The target is a ribbon-helix-helix domain-containing protein from an unclassified Azospirillum.

Target sequence: MKTNKIAIVFTLCETPMTVELEEEFWDGLQDVAACQNTDLATLVERLNCRRGAESLTSALRMFAISYYRSAAKAQESGAVLLRAN

Starting nanobody, numbered sequentially along its chain: QVQLVESGGGLAQAGGSLRLSCAASGRGFSRYSMAWFRQPPGKEREFVAAGSSDMKVLYYADSVKGRFTISRDNAKNTVYLQMNSLKPEDTAVYYCAAREGRPTYRAEGYDYWGQGTQVTVSS

The two are predicted to dock like this:
Amino acid sequence: MKTNKIAIVFTLCETPMTVELEEEFWDGLQDVAACQNTDLATLVERLNCRRGAESLTSALRMFAISYYRSAAKAQESGAVLLRAN
Amino acid sequence: QVQLVESGGGLAQAGGSLRLSCAASGRGFSRYSMAWFRQPPGKEREFVAAGSSDMKVLYYADSVKGRFTISRDNAKNTVYLQMNSLKPEDTAVYYCAAREGRPTYRAEGYDYWGQGTQVTVSS
């Protein structure tokens, strides 16, 4: 069975931090980075700086979930418009 | 264009260690992301580990996290895979791969491949 989990080790300000997420979450975070004209490492560093007491993994997972929820709402609105009439 | 040659494979006992080397020749080694993939007997090739050209971003498959470490030596144009706590399921042909840009865990993203080195782990 193919694993769906990938661990990524980021070296942020000389501190290695390991994040393990499913491929689908990494794909979503990469999409967010592309939309913001940045890269995955920069996005992760930004979230790491703002996470407070929560783990980096938890912060990234919650951020990715927010992205998916926003994308789903946009598609739902688009689908309603396509069905008007 | 870059050419890749793996070495360091062989027979190990479970719990043992091996270090694989991947020597690169050709121009531009310092700008490539490097990865290791493996093909267990009778199975599809699977991702093992990858590192960005500056090694600030390292990818590991869940199955090898904490046991394997990817590293590189730009002076020798070589990438390494340190394999610790070996298990029989680590038995495979290990391939080195290279691409420009950021690393990926998908084999289709890599342009240059070595010929592979056999690793066999006995119980």

All structures and binding effects here are computational predictions, with no experimental measurements behind them.

The first trial makes the substitution Lys56→Arg in the nanobody's CDR2, and predicted binding is essentially unchanged. Neither the starting design nor the variant can be placed reliably on the target, so this exchange of one long, positive side chain for another has no contacts to interpret. The starting design remains the best design so far.

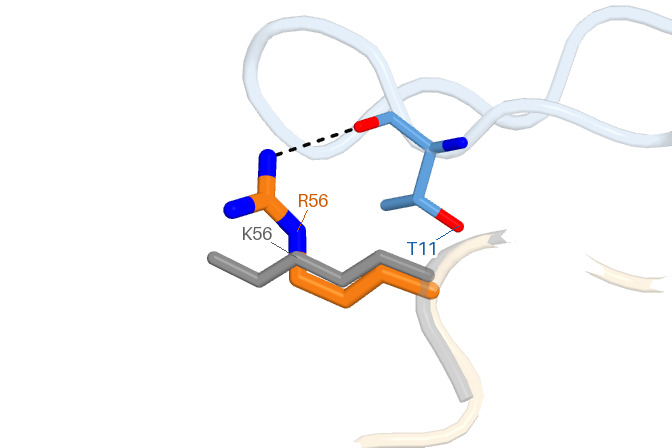
Lys56→Arg with target Thr11, showing the old side chain in gray, the new one in orange and the target in blue. Here and below, any dashes link polar atoms that lie close in one sampled model; a bond that most other predictions lack is treated as absent in the text.

Trial 2 tests Tyr105→Phe in CDR3, which is predicted to stabilize the complex. The nanobody now takes up a defined position, with Phe105 against the target's strand residue Ile6 and helix residues Glu23 and Trp26. Phenylalanine is tyrosine without the hydroxyl, and a wholly nonpolar ring plausibly sits more comfortably beside an isoleucine and a tryptophan. Phe105 is carried forward.

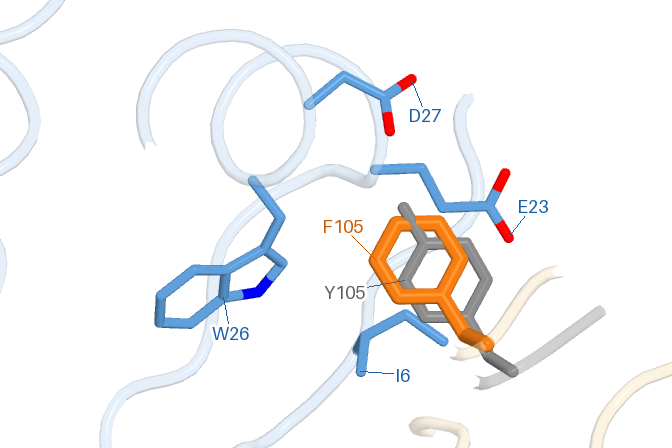
Tyr105→Phe with target Ile6, Glu23, Trp26 and Asp27.

With Arg99→Lys + Arg106→His, both in CDR3, the trial 3 variant is expected to be a stronger binder. Neither residue at position 99 touches the target consistently. Arg106 forms salt bridges with target Glu23 and Asp27, whereas His106 rests against Asp27 and hydrogen-bonds to it, and Phe105 now reaches Asp27 too. The shorter side chain may let the loop settle against the helix, but the substitutions come together, so neither can take the credit. Both join the best design so far.

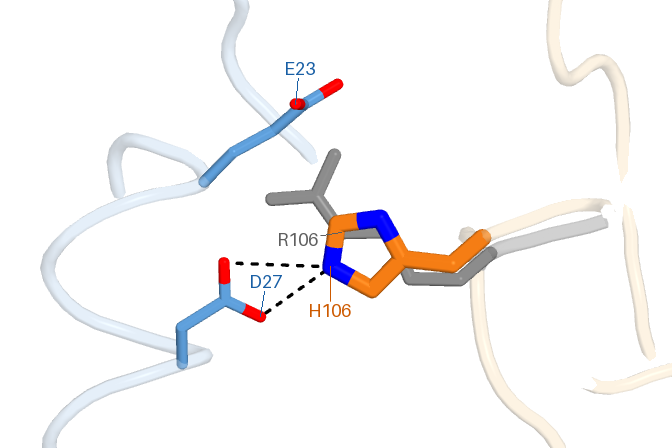
Arg106→His with target Glu23 and Asp27.

Trial 4 introduces His106→Tyr, and predicted binding is much weaker. Histidine's hydrogen bond to target Asp27 gives way to a complex that cannot be modelled with confidence. Tyrosine is also aromatic and can donate a hydrogen bond, but its donor lies farther from the backbone, which may be the wrong reach here. His106 stays.

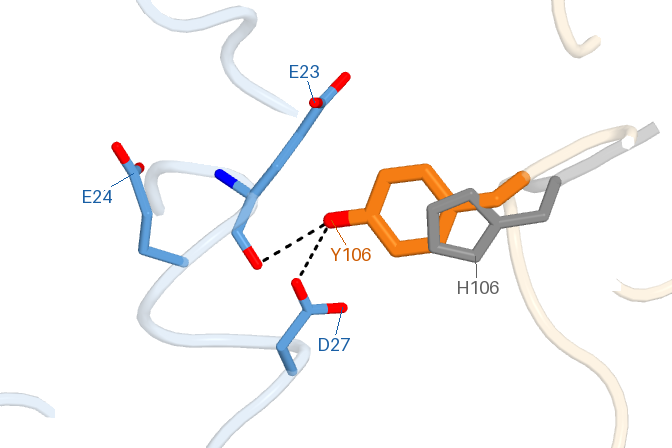
His106→Tyr with target Glu23, Glu24 and Asp27.

Lys56→Asn + Leu58→Val, the CDR2 pair in trial 5, is predicted to destabilize the complex severely. In the best design so far, the backbones of Lys56 and Leu58 hydrogen-bond to those of target Thr11 and Val9, as neighboring strands do in a β-sheet, and Lys56 also leans on Thr11. The variant has no dependable binding position. Shorter side chains may support this pairing less well, though either substitution could be responsible. Neither is kept.

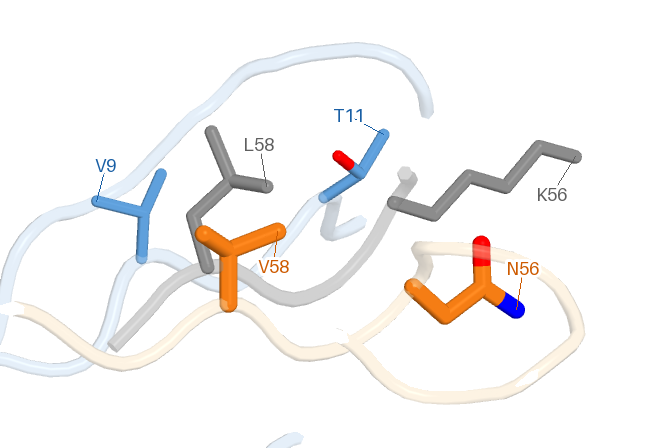
Lys56→Asn + Leu58→Val with target Val9 and Thr11.

In trial 6, Phe105→Asn gives what is expected to be a far weaker binder. The phenyl ring lies against target Ile6, Glu23, Trp26 and Asp27, while with asparagine the nanobody's placement becomes uncertain. A small polar amide probably cannot replace the broad nonpolar surface that spans the target's strand and helix. Phe105 is retained.

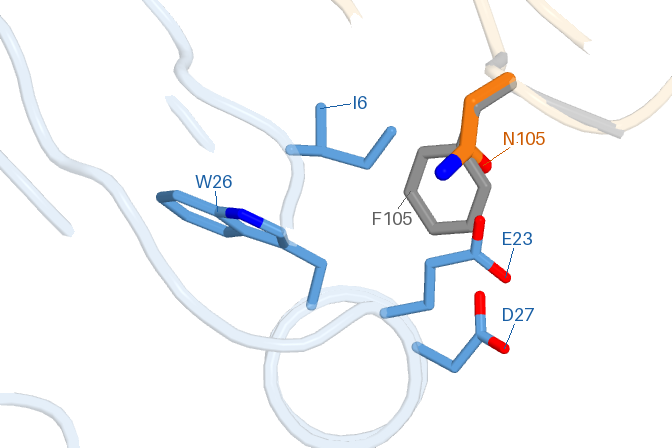
Phe105→Asn, laid onto the earlier design's pose, with target Ile6, Glu23, Trp26 and Asp27.

Trial 7 makes Lys56→Ile on its own, and predicted binding weakens sharply. Lysine meets target Thr11 through a backbone hydrogen bond and close contact, but no trustworthy arrangement emerges for isoleucine. The new residue is uncharged and branches right beside the backbone, so this spot may prefer a long, flexible, positive side chain. Lys56 remains.

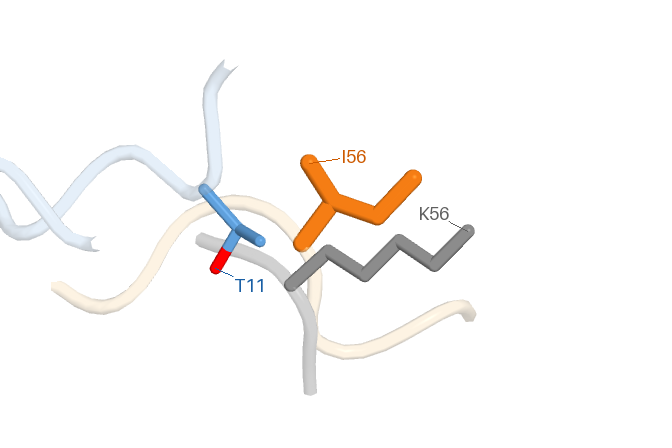
Lys56→Ile with target Thr11.

Val57→Trp, in CDR2, is the substitution for trial 8, and it is predicted to destabilize the complex greatly. Valine nestles against Phe10 on the target's strand, whereas the tryptophan variant does not dock convincingly. Both side chains are hydrophobic, so size is the likelier problem: a large indole may prevent the strands from meeting. The design keeps Val57.

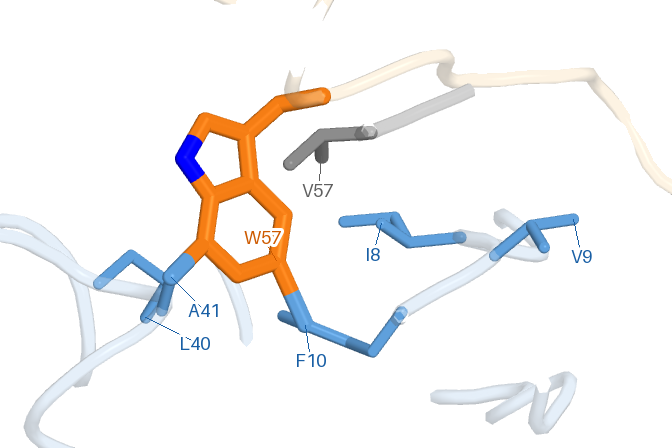
Val57→Trp with target Ile8, Val9, Phe10, Leu40 and Ala41.

Trial 9 applies Phe105→Tyr, restoring the starting residue, and predicted binding is much weaker. Tyrosine keeps the ring's contacts with target Ile6, Glu23, Trp26 and Asp27, and adds hydrogen bonds to Asp27 and to the backbone of Glu23 and Asp27. Meanwhile, the nanobody's His106 stops resting against Asp27. The new bonds may not repay the cost of stripping water from the hydroxyl and disturbing the neighboring histidine. Phenylalanine stays in place.

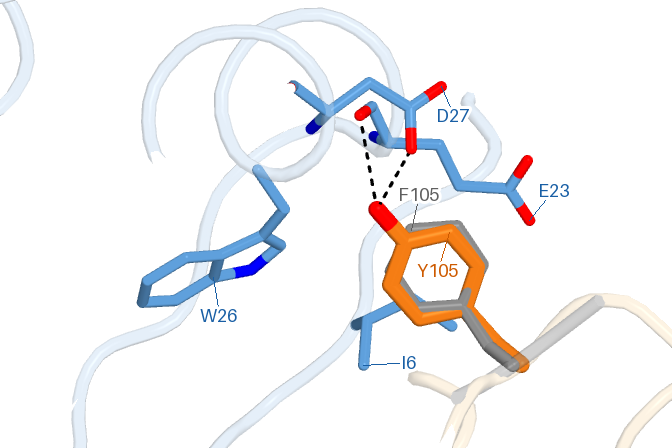
Phe105→Tyr with target Ile6, Glu23, Trp26 and Asp27.

The Phe105→Thr variant of trial 10 is expected to be a much weaker binder. Its position on the target is unresolved. Threonine, like asparagine, is short and polar, and probably leaves empty much of the space the ring fills beside target Ile6 and Trp26. It is not carried forward.

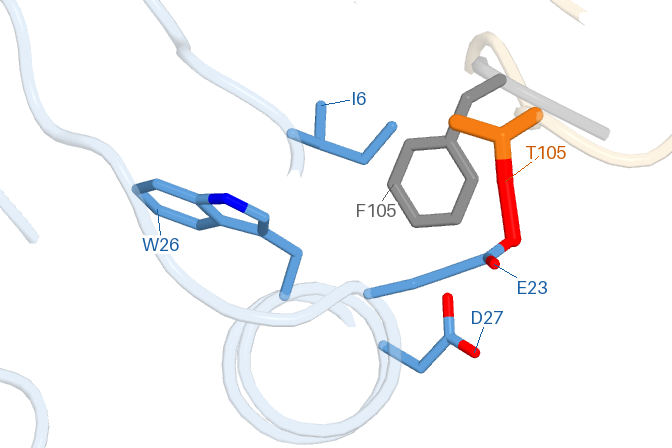
Phe105→Thr with target Ile6, Glu23, Trp26 and Asp27.

For trial 11 the substitution is Tyr59→Phe in CDR2, and it is predicted to destabilize the complex markedly. Tyr59 lies across target Ile6 and Ile8, and without its hydroxyl the complex is no longer well defined. Those contacts do not explain the result, since phenylalanine could cover the same nonpolar surface. Removing a hydroxyl thus has opposite predicted effects at positions 59 and 105. Tyr59 is kept.

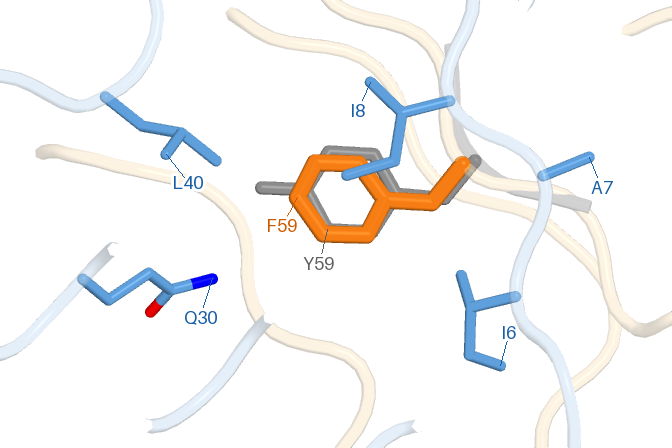
Tyr59→Phe with target Ile6, Ala7, Ile8, Gln30 and Leu40.

Trial 12 brings Arg102→Gln into CDR3, and predicted binding is stronger. Arginine lies against Asp39, in a target loop, and forms a salt bridge with it, while glutamine only grazes that residue. The contacts alone do not account for the gain. An exposed salt bridge can be worth little, because both charges are already well hydrated and the arginine must give up flexibility. Gln102 becomes part of the best design so far.

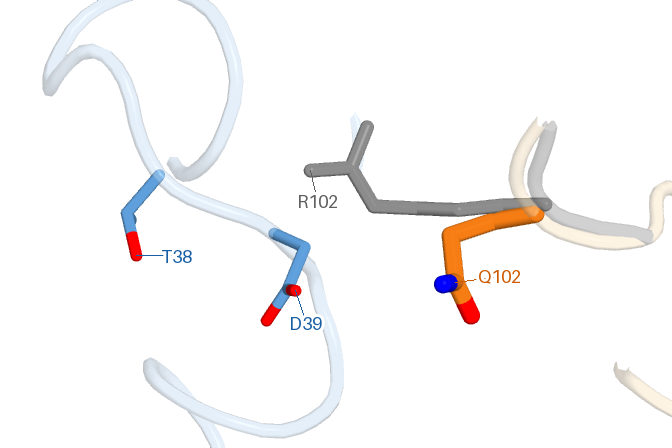
Arg102→Gln with target Thr38 and Asp39.

His106→Ile, in trial 13, yields a design expected to be a far weaker binder. Isoleucine cannot make histidine's hydrogen bond to target Asp27 and scarcely reaches that residue. Added contact between the nanobody's Lys56 and target Thr11 does not compensate. Together with the tyrosine result, this suggests that Asp27 needs a polar partner of suitable shape. His106 is retained.

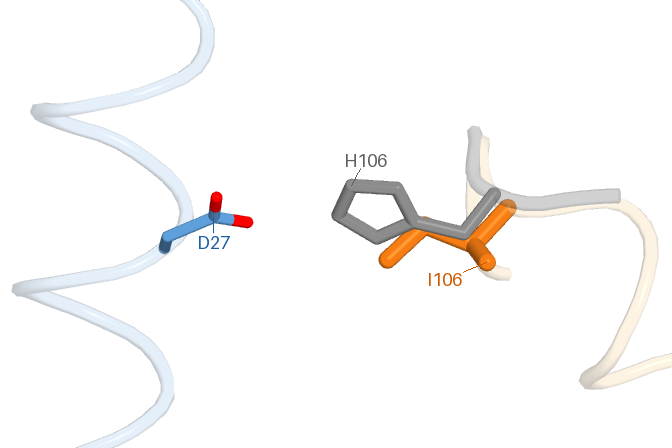
His106→Ile with target Asp27.

Trial 14 tests Phe105→Ile, and predicted binding is far weaker. The ring's fit against target Ile6, Glu23, Trp26 and Asp27 is replaced by an uncertain docking arrangement. Since isoleucine is nonpolar, hydrophobicity alone seems insufficient here, and the size and flat face of the ring probably matter too. Phe105 remains.

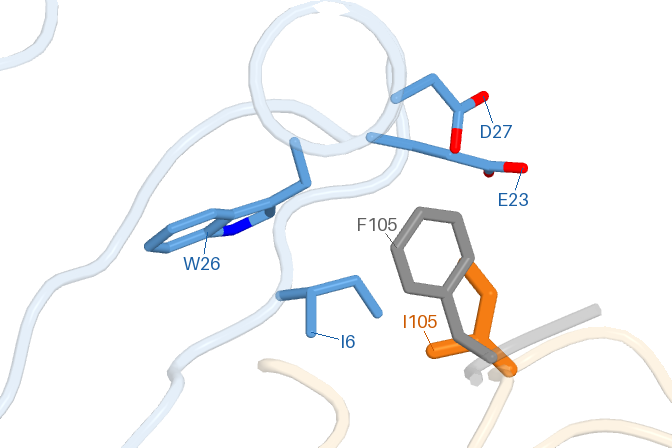
Phe105→Ile with target Ile6, Glu23, Trp26 and Asp27.

In trial 15, Phe105→Tyr is made in the design that now carries Gln102, and it is predicted to destabilize the complex, though less severely than before. Tyrosine again preserves the ring contacts and hydrogen-bonds to target Asp27 and the backbone of Glu23 and Asp27, and His106 again loses its close fit against Asp27. Elsewhere, Lys56 gains contact with target Thr11. The repeated pattern suggests that the hydroxyl costs more than its hydrogen bonds return, and phenylalanine is kept.

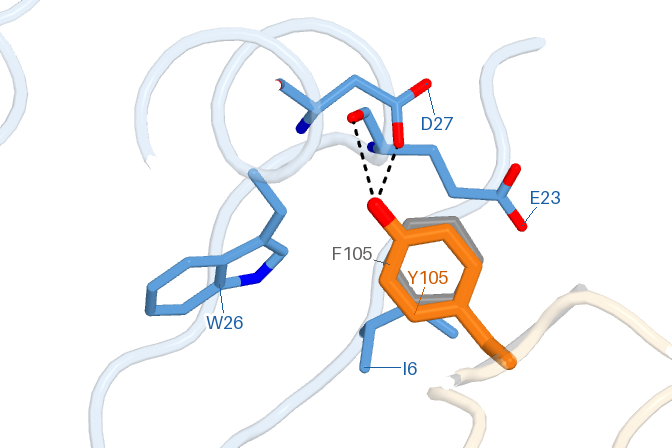
Phe105→Tyr with target Ile6, Glu23, Trp26 and Asp27.

With Tyr59→Asp, trial 16 produces what is expected to be a much weaker binder. The variant cannot be positioned with any assurance. Aspartate removes the ring that covers target Ile6 and Ile8 and offers a charge to a nonpolar patch. As phenylalanine also fares poorly, the position seems to need the whole tyrosine, which stays.

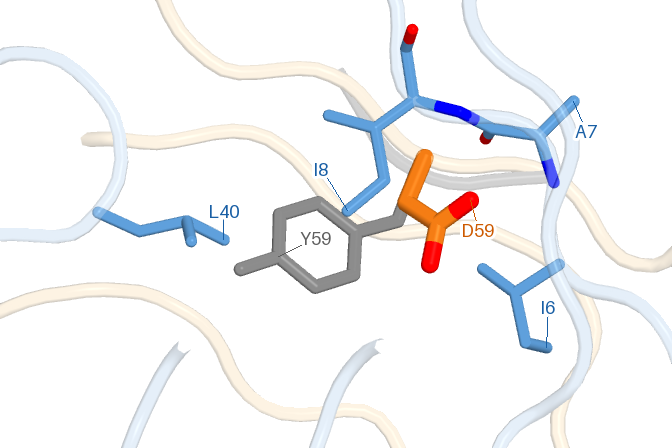
Tyr59→Asp, laid onto the earlier design's pose, with target Ile6, Ala7, Ile8 and Leu40.

Trial 17 combines Val57→Ile + Gln102→Arg, and predicted binding is much weaker. Ile57 keeps valine's contact with target Phe10 and extends to Ala41 on a helix. Arg102 lies against target Asp39, this time without a salt bridge. Undoing the gain of trial 12 probably explains part of the loss, and the larger residue at 57 may add crowding, but isoleucine is not tested alone. Val57 and Gln102 both remain.

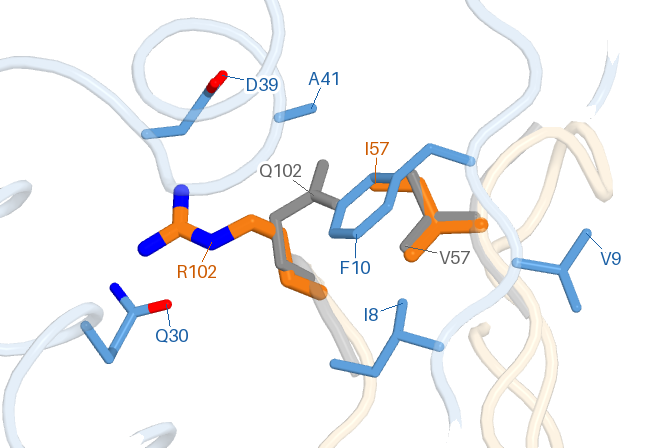
Val57→Ile + Gln102→Arg with target Ile8, Val9, Phe10, Gln30, Asp39 and Ala41.

Leu58→Met, in trial 18, leaves predicted binding about the same. Methionine preserves the backbone hydrogen bond to target Val9 and also settles against that residue, while Lys56 makes additional contact and backbone hydrogen bonding with target Thr11. These additions bring no clear benefit, which suggests that position 58 contributes mainly through its backbone. The best design so far keeps leucine.

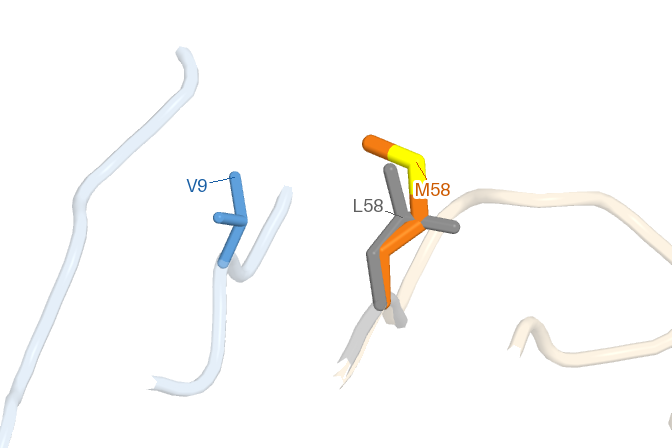
Leu58→Met with target Val9.

Trial 19 introduces Lys56→Pro, which is predicted to destabilize the complex substantially. The backbone hydrogen bond with target Thr11 survives, so the contacts offer no direct explanation. Proline restricts the backbone and, like isoleucine, removes a long, charged side chain, and either change could matter at the edge of the strand pairing. Lys56 stays.

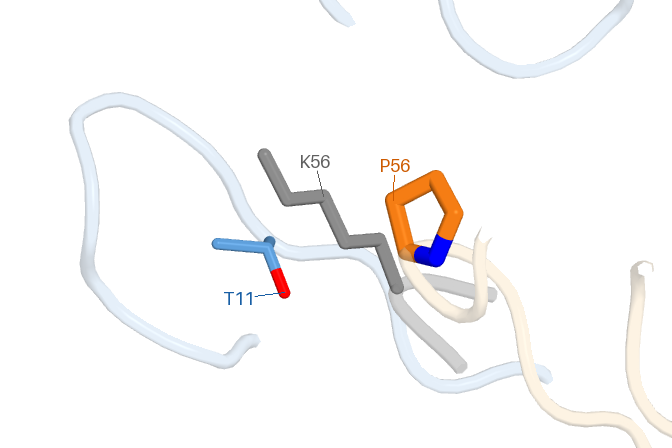
Lys56→Pro with target Thr11.

The best design overall comes from trial 12 and carries Arg99→Lys + Arg102→Gln + Tyr105→Phe + Arg106→His, all in CDR3. It is expected to be a far stronger binder than the starting nanobody, although its modelled interface is only moderately certain.

Final sequence: QVQLVESGGGLAQAGGSLRLSCAASGRGFSRYSMAWFRQPPGKEREFVAAGSSDMKVLYYADSVKGRFTISRDNAKNTVYLQMNSLKPEDTAVYYCAAKEGQPTFHAEGYDYWGQGTQVTVSS

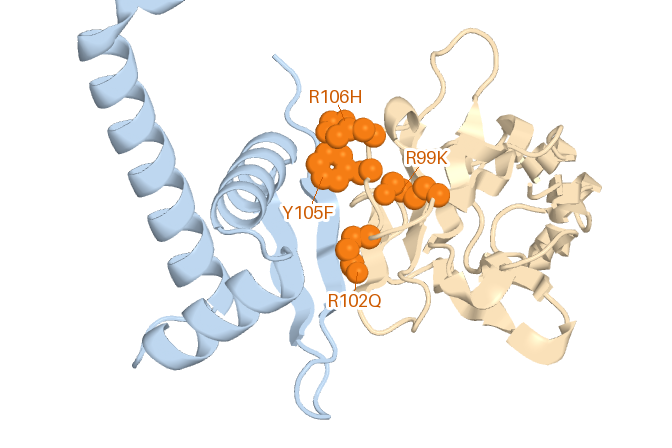
The final complex, with the target in pale blue, the nanobody in pale orange and the side chains that differ from the start as orange spheres.

The predictions favor a binder that pairs along the target's strand and also grips the neighboring helix. The nanobody's Lys56, Leu58, Tyr60 and Asp62 make backbone hydrogen bonds to target Thr11, Val9, Ala7 and Lys5, respectively. Along this stretch, the favored side chains are a long, positive one at 56, leucine or methionine at 58, a compact valine at 57 against target Phe10, and tyrosine at 59 over target Ile6 and Ile8. In the framework, Phe47 touches target Ile6 and Lys65 forms a salt bridge with target Glu20, which also lies near the like charge of Asp62. None of these framework positions is varied, so their preferences are unknown.

At the helix, the predictions favor phenylalanine at 105, against target Ile6, Glu23, Trp26 and Asp27, with histidine at 106 hydrogen-bonding to Asp27. Near target Asp39, neutral glutamine at 102 is preferred to arginine. They disfavor isoleucine or proline at 56, tryptophan at 57, phenylalanine or aspartate at 59, a hydroxyl on the ring or loss of the ring at 105, and tyrosine or isoleucine at 106. Against this target, a side chain that fits its site appears to count for more in predicted binding than an extra salt bridge or hydrogen bond.